# Editing an antibody against a phosphopantetheine-containing protein

The surface this antibody Fv covered was mostly helical, with exposed hydrophobic side chains among acidic and basic ones. It belonged to a phosphopantetheine-containing protein from Enterobacterales. All structures and binding effects here came from computation rather than experiment.

Target sequence: MEKYQQVYDTLCEMICDAKDLDASQLSPEMPLPQLKLDSLDYVEMMVLAKREFGVTLNAEMFIEHPNMTLGELCHVLAEQKK

Starting antibody: VH: QVQLQESGPGLVKPSETLSLTCTVSGFSVDDYFLHWVRQAPGKGLEWLGVILFETITHYNTPFTSRLTISVDTSKNQFSLKLSSVTAADTAVYYCARYSRLRPPHWGQGTLVTVSS VL: EIVLTQSPDFQSVTPKEKVTITCRASQSVEKYLHWYQQKPDQSPKLLIKHATKLESGIPSRFSGSGSGTDFTLTINSLEAEDAATYYCQQIATLPSTFGQGTKLEIK

Predicted starting complex, target first:
């Protein structure tokens, strides 16, 4: 619970900064493709995950789950957070 | 604070390998995009390449056959090797940390002269 | 590869004048453009990040504008210390690229 919210808040801050959005424009139900992220944005998310949460993501996860939602990504990060 | 410092020989002979090291402090080398950029005397800035996560590299097209960037996490350093150098490789070499969302931090630069 | 073209290449300027430097990208780089100042024998110094955001410690006479393909660096009241070469850099794609530079000299 606390881990999830911390991850969600941090990830939303990064996305809002990257895409010039307000937090009110994001929700856990949004598929990641709706954010119009390109390959460098995904790599930036991988860097954030490692630096902030100690979690090493790989591109295979996004390839295997092309419609992963923001909330689903946050759950993955929260479960693996060190 | 975040600091980057280039080191290495200032003189390299033609056809040999130019080897430089960037020593960093205030962050871990395996957590950030790490770049090499150079500037020939009187010329503009030229991006050479980047490394991330110790192994993911992208080199500027003219350098793909000659350039190697590597990381040594135990020393918190990353390195540049440029093989088969000529006088055209004479430049100030900079290491830098930046990404789309991370503001740049530059080393102070080191001049490498390629001459017999 | 995204080409950045700066204008002018060179400008001789009187102190207190307003100076405008432009950078045009061959394709959209969105906001992912930085402006640097470089003095002889120094590393590039970041002035403006993401096209418009003034870096901490940089005088407010510097400002940046634009997005997409057309960008402008403005110095509203030139100081003698602003004599330098200015570069734009795109960090939207790899390889990262720089403009050819704009040299400002004091009259």
């Amino acid at each position: 619970m606390e881990k999830y919210q911390q991850v969600y808040d941090t990830l939303c801050e990064m996305i809002c900064d990257a895409k010039d959005l307000d937090a009110s424009q994001l929700s856990p139900e949004m598929p990641l493709p709706q954010l119009k992220l390109d390959s460098l944005d995904y790599v930036e998310m991988m860097v954030l995950a490692k630096r902030e949460f100690g979690v090493t993501l790989n591109a295979e996860m996004f390839i295997e789950h092309p419609n992963m939602t923001l909330g689903e990504l946050c759950h993955v990060l929260a479960e693996q957070k060190k | 604070q975040v600091q980057l410092q280039e080191s290495g020989p200032g003189l390299v002979k033609p056809s040999e390998t130019l080897s430089l090291t960037c020593t960093v402090s205030g962050f871990s080398v395996d957590d950030y995009f790490l770049h090499w950029v150079r500037q020939a005397p009187g010329k503009g800035l030229e991006w050479l390449g980047v490394i991330l996560f110790e192994t993911i590299t992208h080199y500027n097209t003219p350098f793909t056959s000659r350039l190697t960037i590597s990381v040594d996490t135990s020393k918190n350093q990353f390195s540049l090797k440029l093989s088969s150098v000529t006088a055209a490789d004479t430049a100030v070499y900079y290491c830098a940390r930046y990404s789309r969302l991370r503001p740049p931090h530059w080393g102070q630069g080191t001049l490498v002269t390629v001459s017999s | 590869e995204i080409v950045l073209t700066q204008s002018p290449d060179f400008q001789s300027v009187t102190p207190k004048e307003k100076v405008t430097i432009t950078c045009r990208a061959s394709q959209s780089v969105e906001k992912y453009l930085h402006w640097y100042q470089q003095k002889p024998d120094q590393s590039p110094k970041l002035l403006i990040k993401h096209a418009t955001k003034l870096e901490s410690g940089i005088p407010s006479r510097f400002s940046g504008s634009g997005s997409g393909t057309d960008f402008t660096l403005t110095i509203n009241s030139l100081e003698a210390e602003d004599a330098a070469t200015y570069y734009c850099q795109q960090i939207a794609t790899l390889p990262s690229t720089f403009g050819q530079g704009t040299k400002l000299e004091i009259k």

Antibody residues carry H: or L: for the heavy or light chain and are numbered sequentially along each, while target residues have no prefix. Each mutant was made from the best design so far, called the template, and compared with it.

Mutant 1. H:Y32I replaced a tyrosine resting on Arg51, and L:K31Y replaced a lysine that bonded to the Asp17 backbone and formed a salt bridge with Asp20. Together, they appeared to strongly disfavor predicted binding. No reliable pose emerged, so neither edit could be singled out.

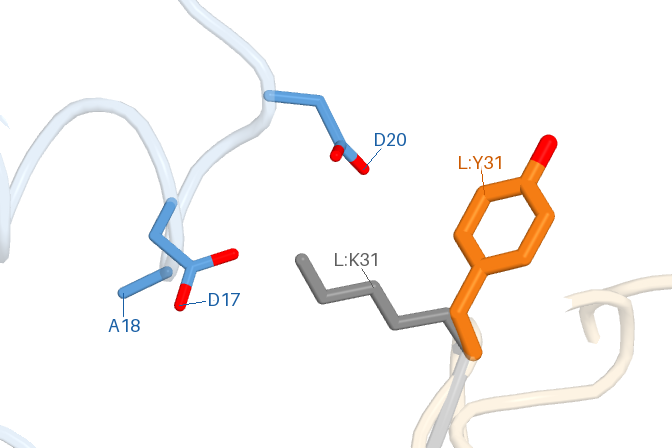
L:K31Y overlaid on the template's pose near Asp17, Ala18 and Asp20, with the old side chain gray, the new one orange and target residues blue. Dashes in these pictures mark polar contacts in a single prediction; the text follows the consensus of the predictions, so the two can differ.

Mutant 2. H:D30S changed an aspartate that held Lys50 through a salt bridge and a backbone hydrogen bond. It was predicted to make a much looser binder than the template. The complex could not be modelled with confidence, but losing negative charge near Lys50 was a plausible cause.

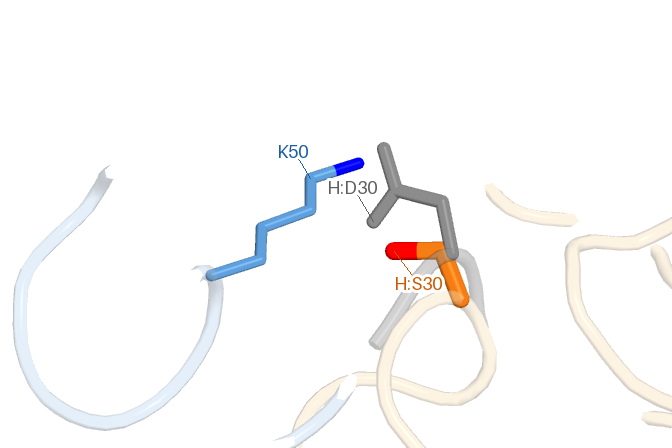
H:D30S beside Lys50.

Mutant 3. H:F33Y added a hydroxyl to a ring lying against Val43 and Val47. This seemed to hurt predicted binding. The pose was uncertain, though a hydroxyl may have been costly to bury against side chains that cannot hydrogen-bond.

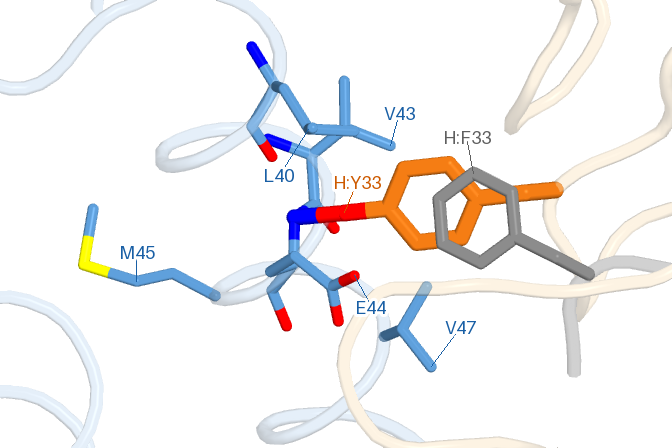
H:F33Y among Leu40, Val43, Glu44 and Val47.

Mutant 4. H:L52I reshaped a leucine touching Val47, while H:F53L replaced a ring contacting Met46, Val47 and Lys50. The computed effect on binding was strongly favorable, and this mutant became the template. H:Ile52 now met Val43, H:Leu53 kept the ring's partners, and H:Leu101 gained a backbone hydrogen bond to Glu44. The aliphatic pair perhaps let the heavy chain sit better against the helix, although neither edit was tested alone.

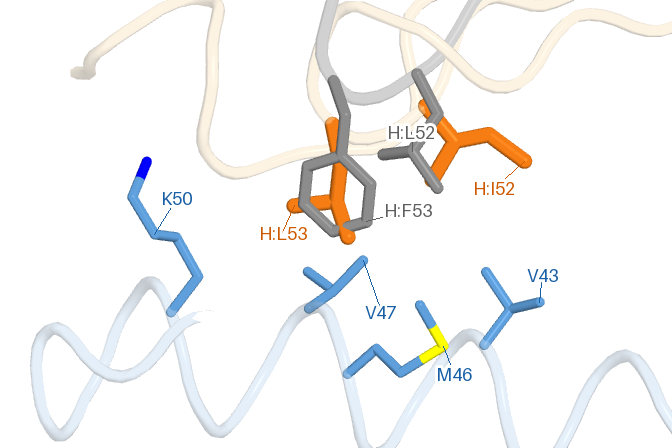
H:L52I and H:F53L with Val43, Met46, Val47 and Lys50.

Mutant 5. L:A92F enlarged an alanine that only grazed Leu40. Taken on its own, it appeared binding-neutral in the prediction and was not kept. The phenylalanine also just brushed Leu40, suggesting that its extra bulk found little to cover.

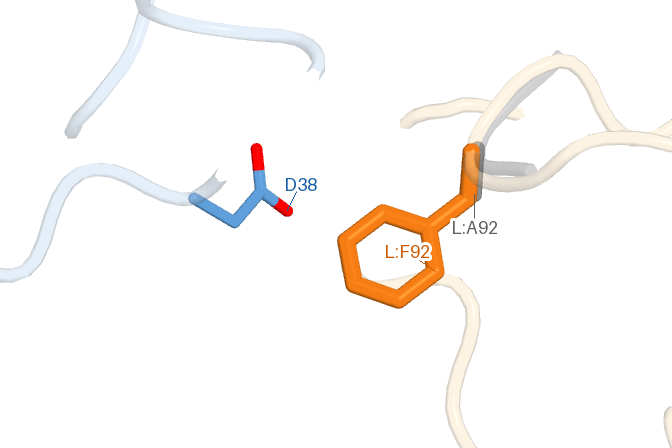
L:A92F near Asp38.

Mutant 6. H:R100F replaced an arginine that paired with Asp38 and Asp41, lay on Leu40 and made a backbone hydrogen bond to Glu44. L:K31L removed the lysine engaging Asp17 and Asp20. The pair was expected to make the binder far looser, and gave no dependable pose. Removing two positive charges that faced acidic residues probably contributed.

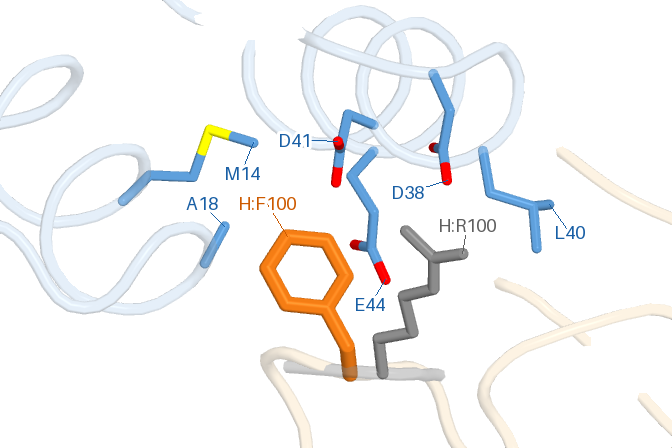
H:R100F overlaid on the template's pose near Asp38, Leu40, Asp41 and Glu44.

Mutant 7. H:F33R put arginine in place of the ring touching Val43, Glu44 and Val47. It seemed to hurt modelled binding badly, leaving the antibody's placement unresolved. Since tyrosine had also fared worse, this site apparently preferred a nonpolar side chain despite the nearby Glu44.

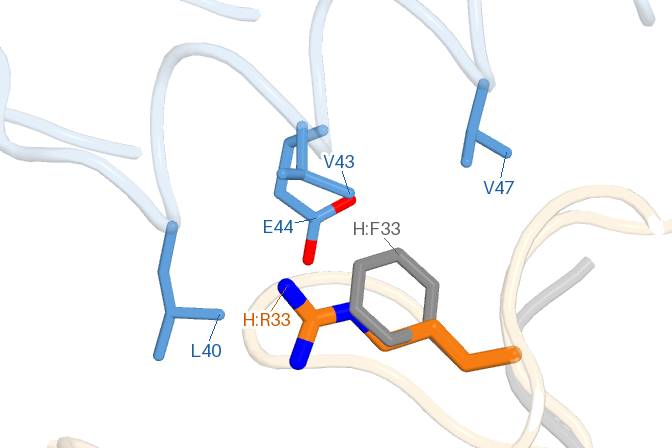
H:F33R overlaid on the template's pose near Leu40, Val43, Glu44 and Val47.

Mutant 8. H:D30E lengthened the acid paired with Lys50, and L:S96F replaced a serine with no lasting target contact. The effect on predicted binding was favorable, and both edits entered the template. H:Glu30 hardly reached Lys50, while L:Phe96 settled against Leu40. That hydrophobic contact may have supplied the gain, but the edits were not separated. A close salt bridge from H:30 looked dispensable, although mutant 2 suggested that its charge might matter.

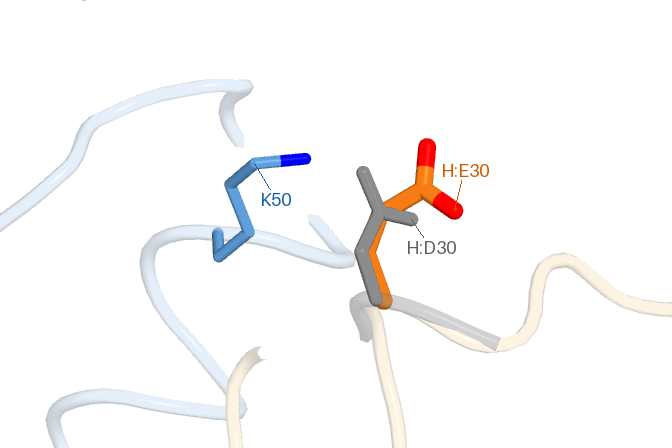
H:D30E beside Lys50.

Mutant 9. H:L53I altered the leucine on Met46, Val47 and Lys50, and L:Y32N replaced a tyrosine hydrogen-bonded to the Ala18 backbone. Taken together, they appeared to disfavor computed binding. H:Ile53 lost Lys50, L:Asn32 made no stable contact, and the neighboring L:Lys31 let go of Asp17 and Asp20. Asparagine was probably too short to stand in for tyrosine, and isoleucine's different branching may have added to the loss.

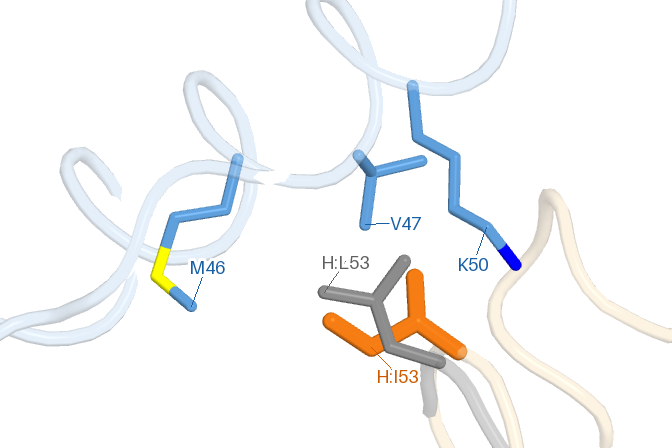
H:L53I with Met46, Val47 and Lys50.

Mutant 10. H:L53Y changed the same leucine, while H:R100W replaced the arginine contacting Asp38, Leu40, Asp41 and Glu44. The prediction was a much looser binder, with no trustworthy pose. Tryptophan could not reproduce the salt bridges, and either ring may have crowded the interface.

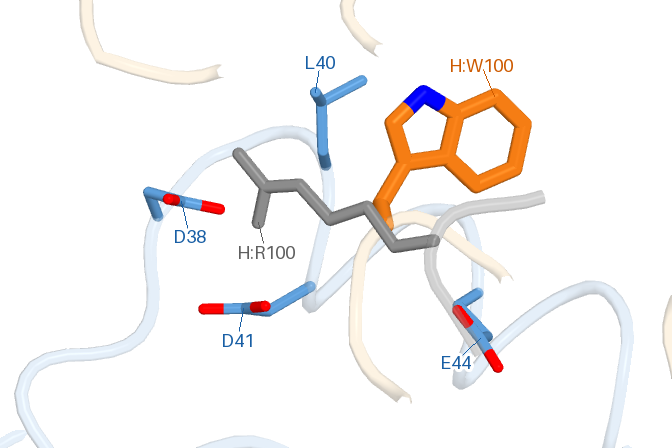
H:R100W with Asp38, Leu40, Asp41 and Glu44.

Mutant 11. H:S99G removed a serine hydrogen-bonded to Glu44, and L:F96S took the ring off Leu40. These edits seemed to hurt predicted binding severely. H:Gly99 scarcely met Glu44, L:Ser96 had no consistent partner, and H:Leu101 lost its backbone hydrogen bond to Glu44. Beyond the lost contacts, glycine may have made the third heavy-chain loop too flexible.

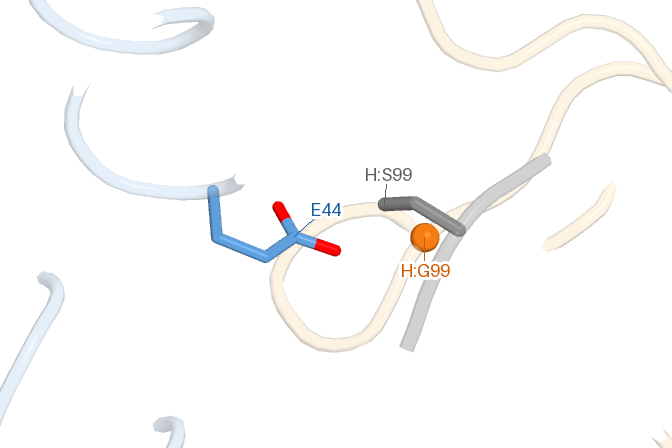
H:S99G beside Glu44.

Mutant 12. H:D31Q neutralized an aspartate that paired with Lys50 and met Arg51 through packing and a backbone hydrogen bond. H:R100N shortened the residue bridging Asp38 and Asp41. The modelled effect on binding was detrimental. H:Gln31 kept the Arg51 contacts but lost the salt bridge, H:Asn100 only skimmed Leu40, Asp41 and Glu44, and H:Leu101 again lost its bond to Glu44. Asparagine probably lacked both the reach and the charge for this acidic patch.

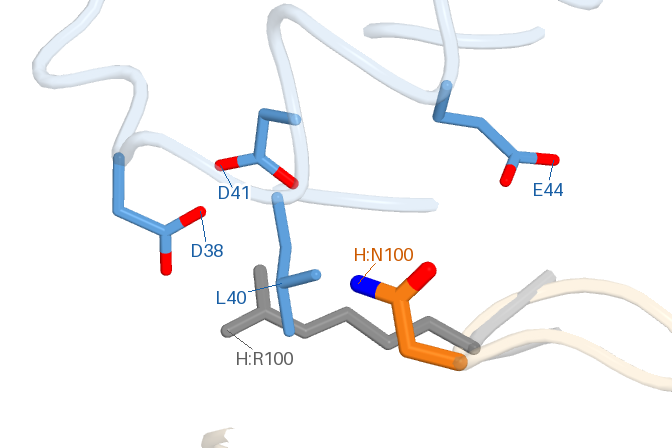
H:R100N with Asp38, Leu40, Asp41 and Glu44.

Mutant 13. H:L53V trimmed the leucine spanning Met46, Val47 and Lys50, and H:L101H replaced one nestled against Met14, Asp17, Ala18 and Glu44. Jointly, they appeared to strongly disfavor predicted binding. H:Val53 reached only Val47. H:His101 gained a hydrogen bond to Asp17 but lost Met14 and the backbone bond to Glu44. The new polar contact apparently could not repay the lost packing at the two sites.

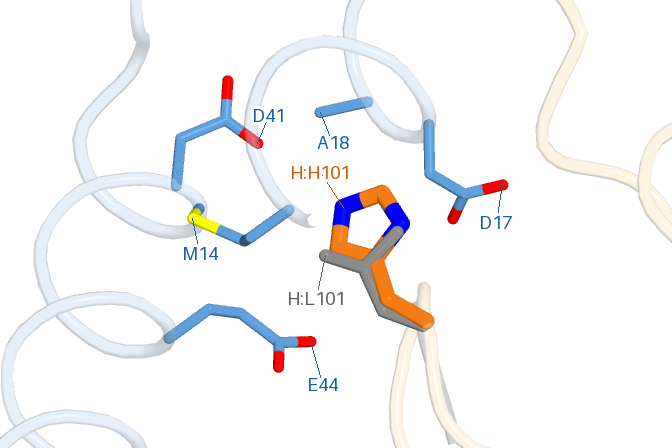
H:L101H among Met14, Asp17, Ala18 and Glu44.

Mutant 14. H:D31Q again changed the aspartate on Lys50 and Arg51, this time with L:K31V replacing the lysine on Asp17 and Asp20. The binder was predicted to be about as tight as the template, which stayed in place. H:Gln31 retained only Arg51, and L:Val31 had no persistent contact. Unless the edits offset each other, the lost salt bridges were worth little, perhaps because water competed for them. That pointed toward the partner edits, H:Y32I, H:R100F and H:R100N, in mutants 1, 6 and 12.

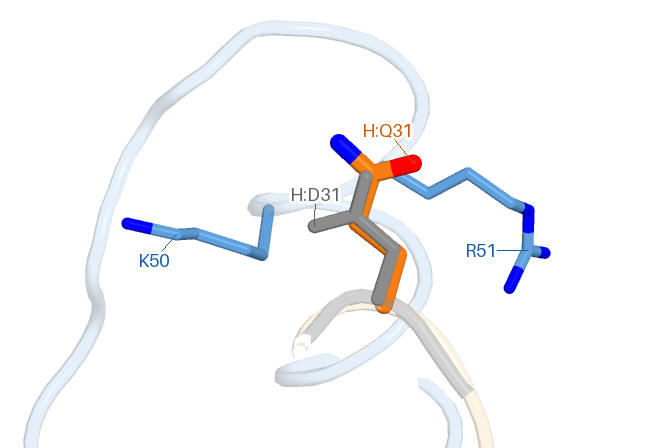
H:D31Q beside Lys50 and Arg51.

Mutant 15. H:S99R enlarged the serine bonded to Glu44, and H:R102L removed an arginine pressed against the like-charged Arg51. The combination seemed to hurt computed binding. H:Arg99 formed a salt bridge with Glu44 and touched Val47, H:Leu102 fell out of steady contact, and H:Tyr32 gained a hydrogen bond to Arg51. However, H:Phe33 lost Glu44, H:Ile52 lost Val43 and H:Leu53 lost Lys50, suggesting that the bulky new arginine disturbed the surrounding packing.

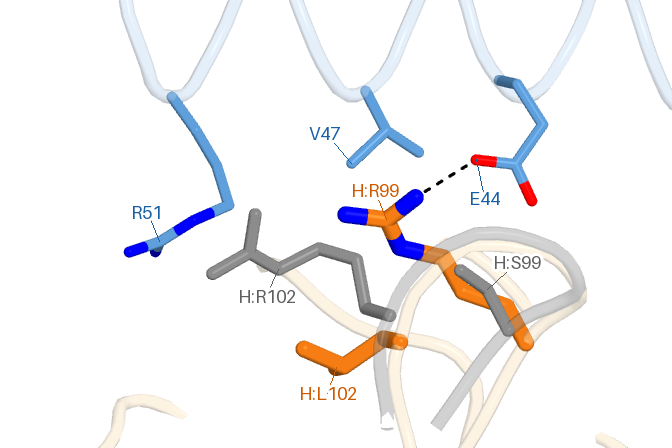
H:S99R and H:R102L with Glu44, Val47 and Arg51.

Mutant 16. H:R102E reversed the charge of the arginine lying against Arg51. Its predicted effect on binding was favorable, and it was carried forward. H:Glu102 formed a salt bridge with Arg51, so this single edit most likely turned a repulsion into an attraction.

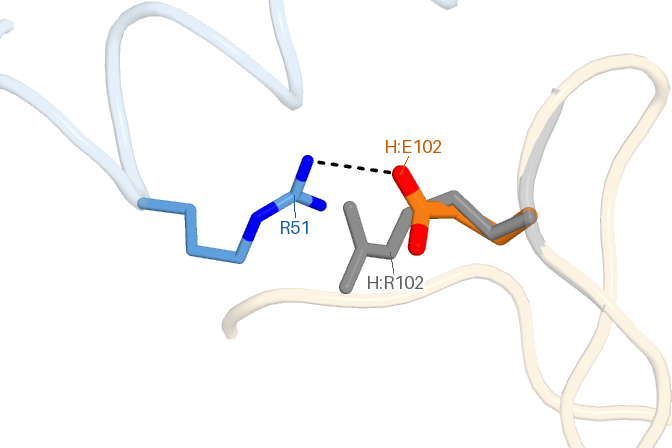
H:R102E beside Arg51.

Mutant 16 was the best design overall, carrying H:D30E, H:L52I, H:F53L, H:R102E and L:S96F. It had a confidently modelled interface and was predicted to bind far better than the starting antibody.

Final antibody: VH: QVQLQESGPGLVKPSETLSLTCTVSGFSVEDYFLHWVRQAPGKGLEWLGVIILETITHYNTPFTSRLTISVDTSKNQFSLKLSSVTAADTAVYYCARYSRLEPPHWGQGTLVTVSS VL: EIVLTQSPDFQSVTPKEKVTITCRASQSVEKYLHWYQQKPDQSPKLLIKHATKLESGIPSRFSGSGSGTDFTLTINSLEAEDAATYYCQQIATLPFTFGQGTKLEIK

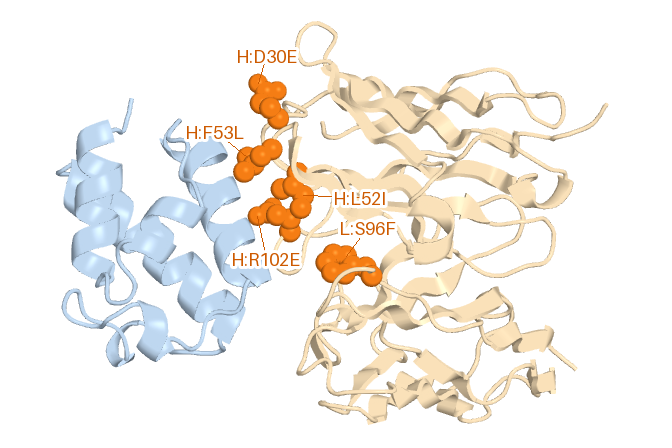
The final complex, with the target pale blue, the antibody pale orange and side chains that differ from the start as orange spheres.

For this target, the predictions favored nonpolar cover over Leu40, Val43, Met46 and Val47, supplied by H:Phe33, H:Ile52, H:Leu53 and L:Phe96, with H:Leu101 against Met14 and Ala18. Around that core they favored complementary charges: arginine at H:100 for Asp38 and Asp41, glutamate at H:102 for Arg51, and an acid at H:30 near Lys50. A small hydrogen-bonding residue at H:99 seemed to suit Glu44, and the tyrosines at H:32 and L:32 looked worth keeping. The salt bridges from H:31 and L:31 appeared less important. Of these preferences, only those at H:30, H:33 and H:102 were tested by single edits.

The predictions argued against polar groups at H:33, shorter side chains at H:53, uncharged replacements at H:100 and a positive charge at H:102. They also discouraged adding a hydrogen bond or salt bridge at the expense of existing hydrophobic packing.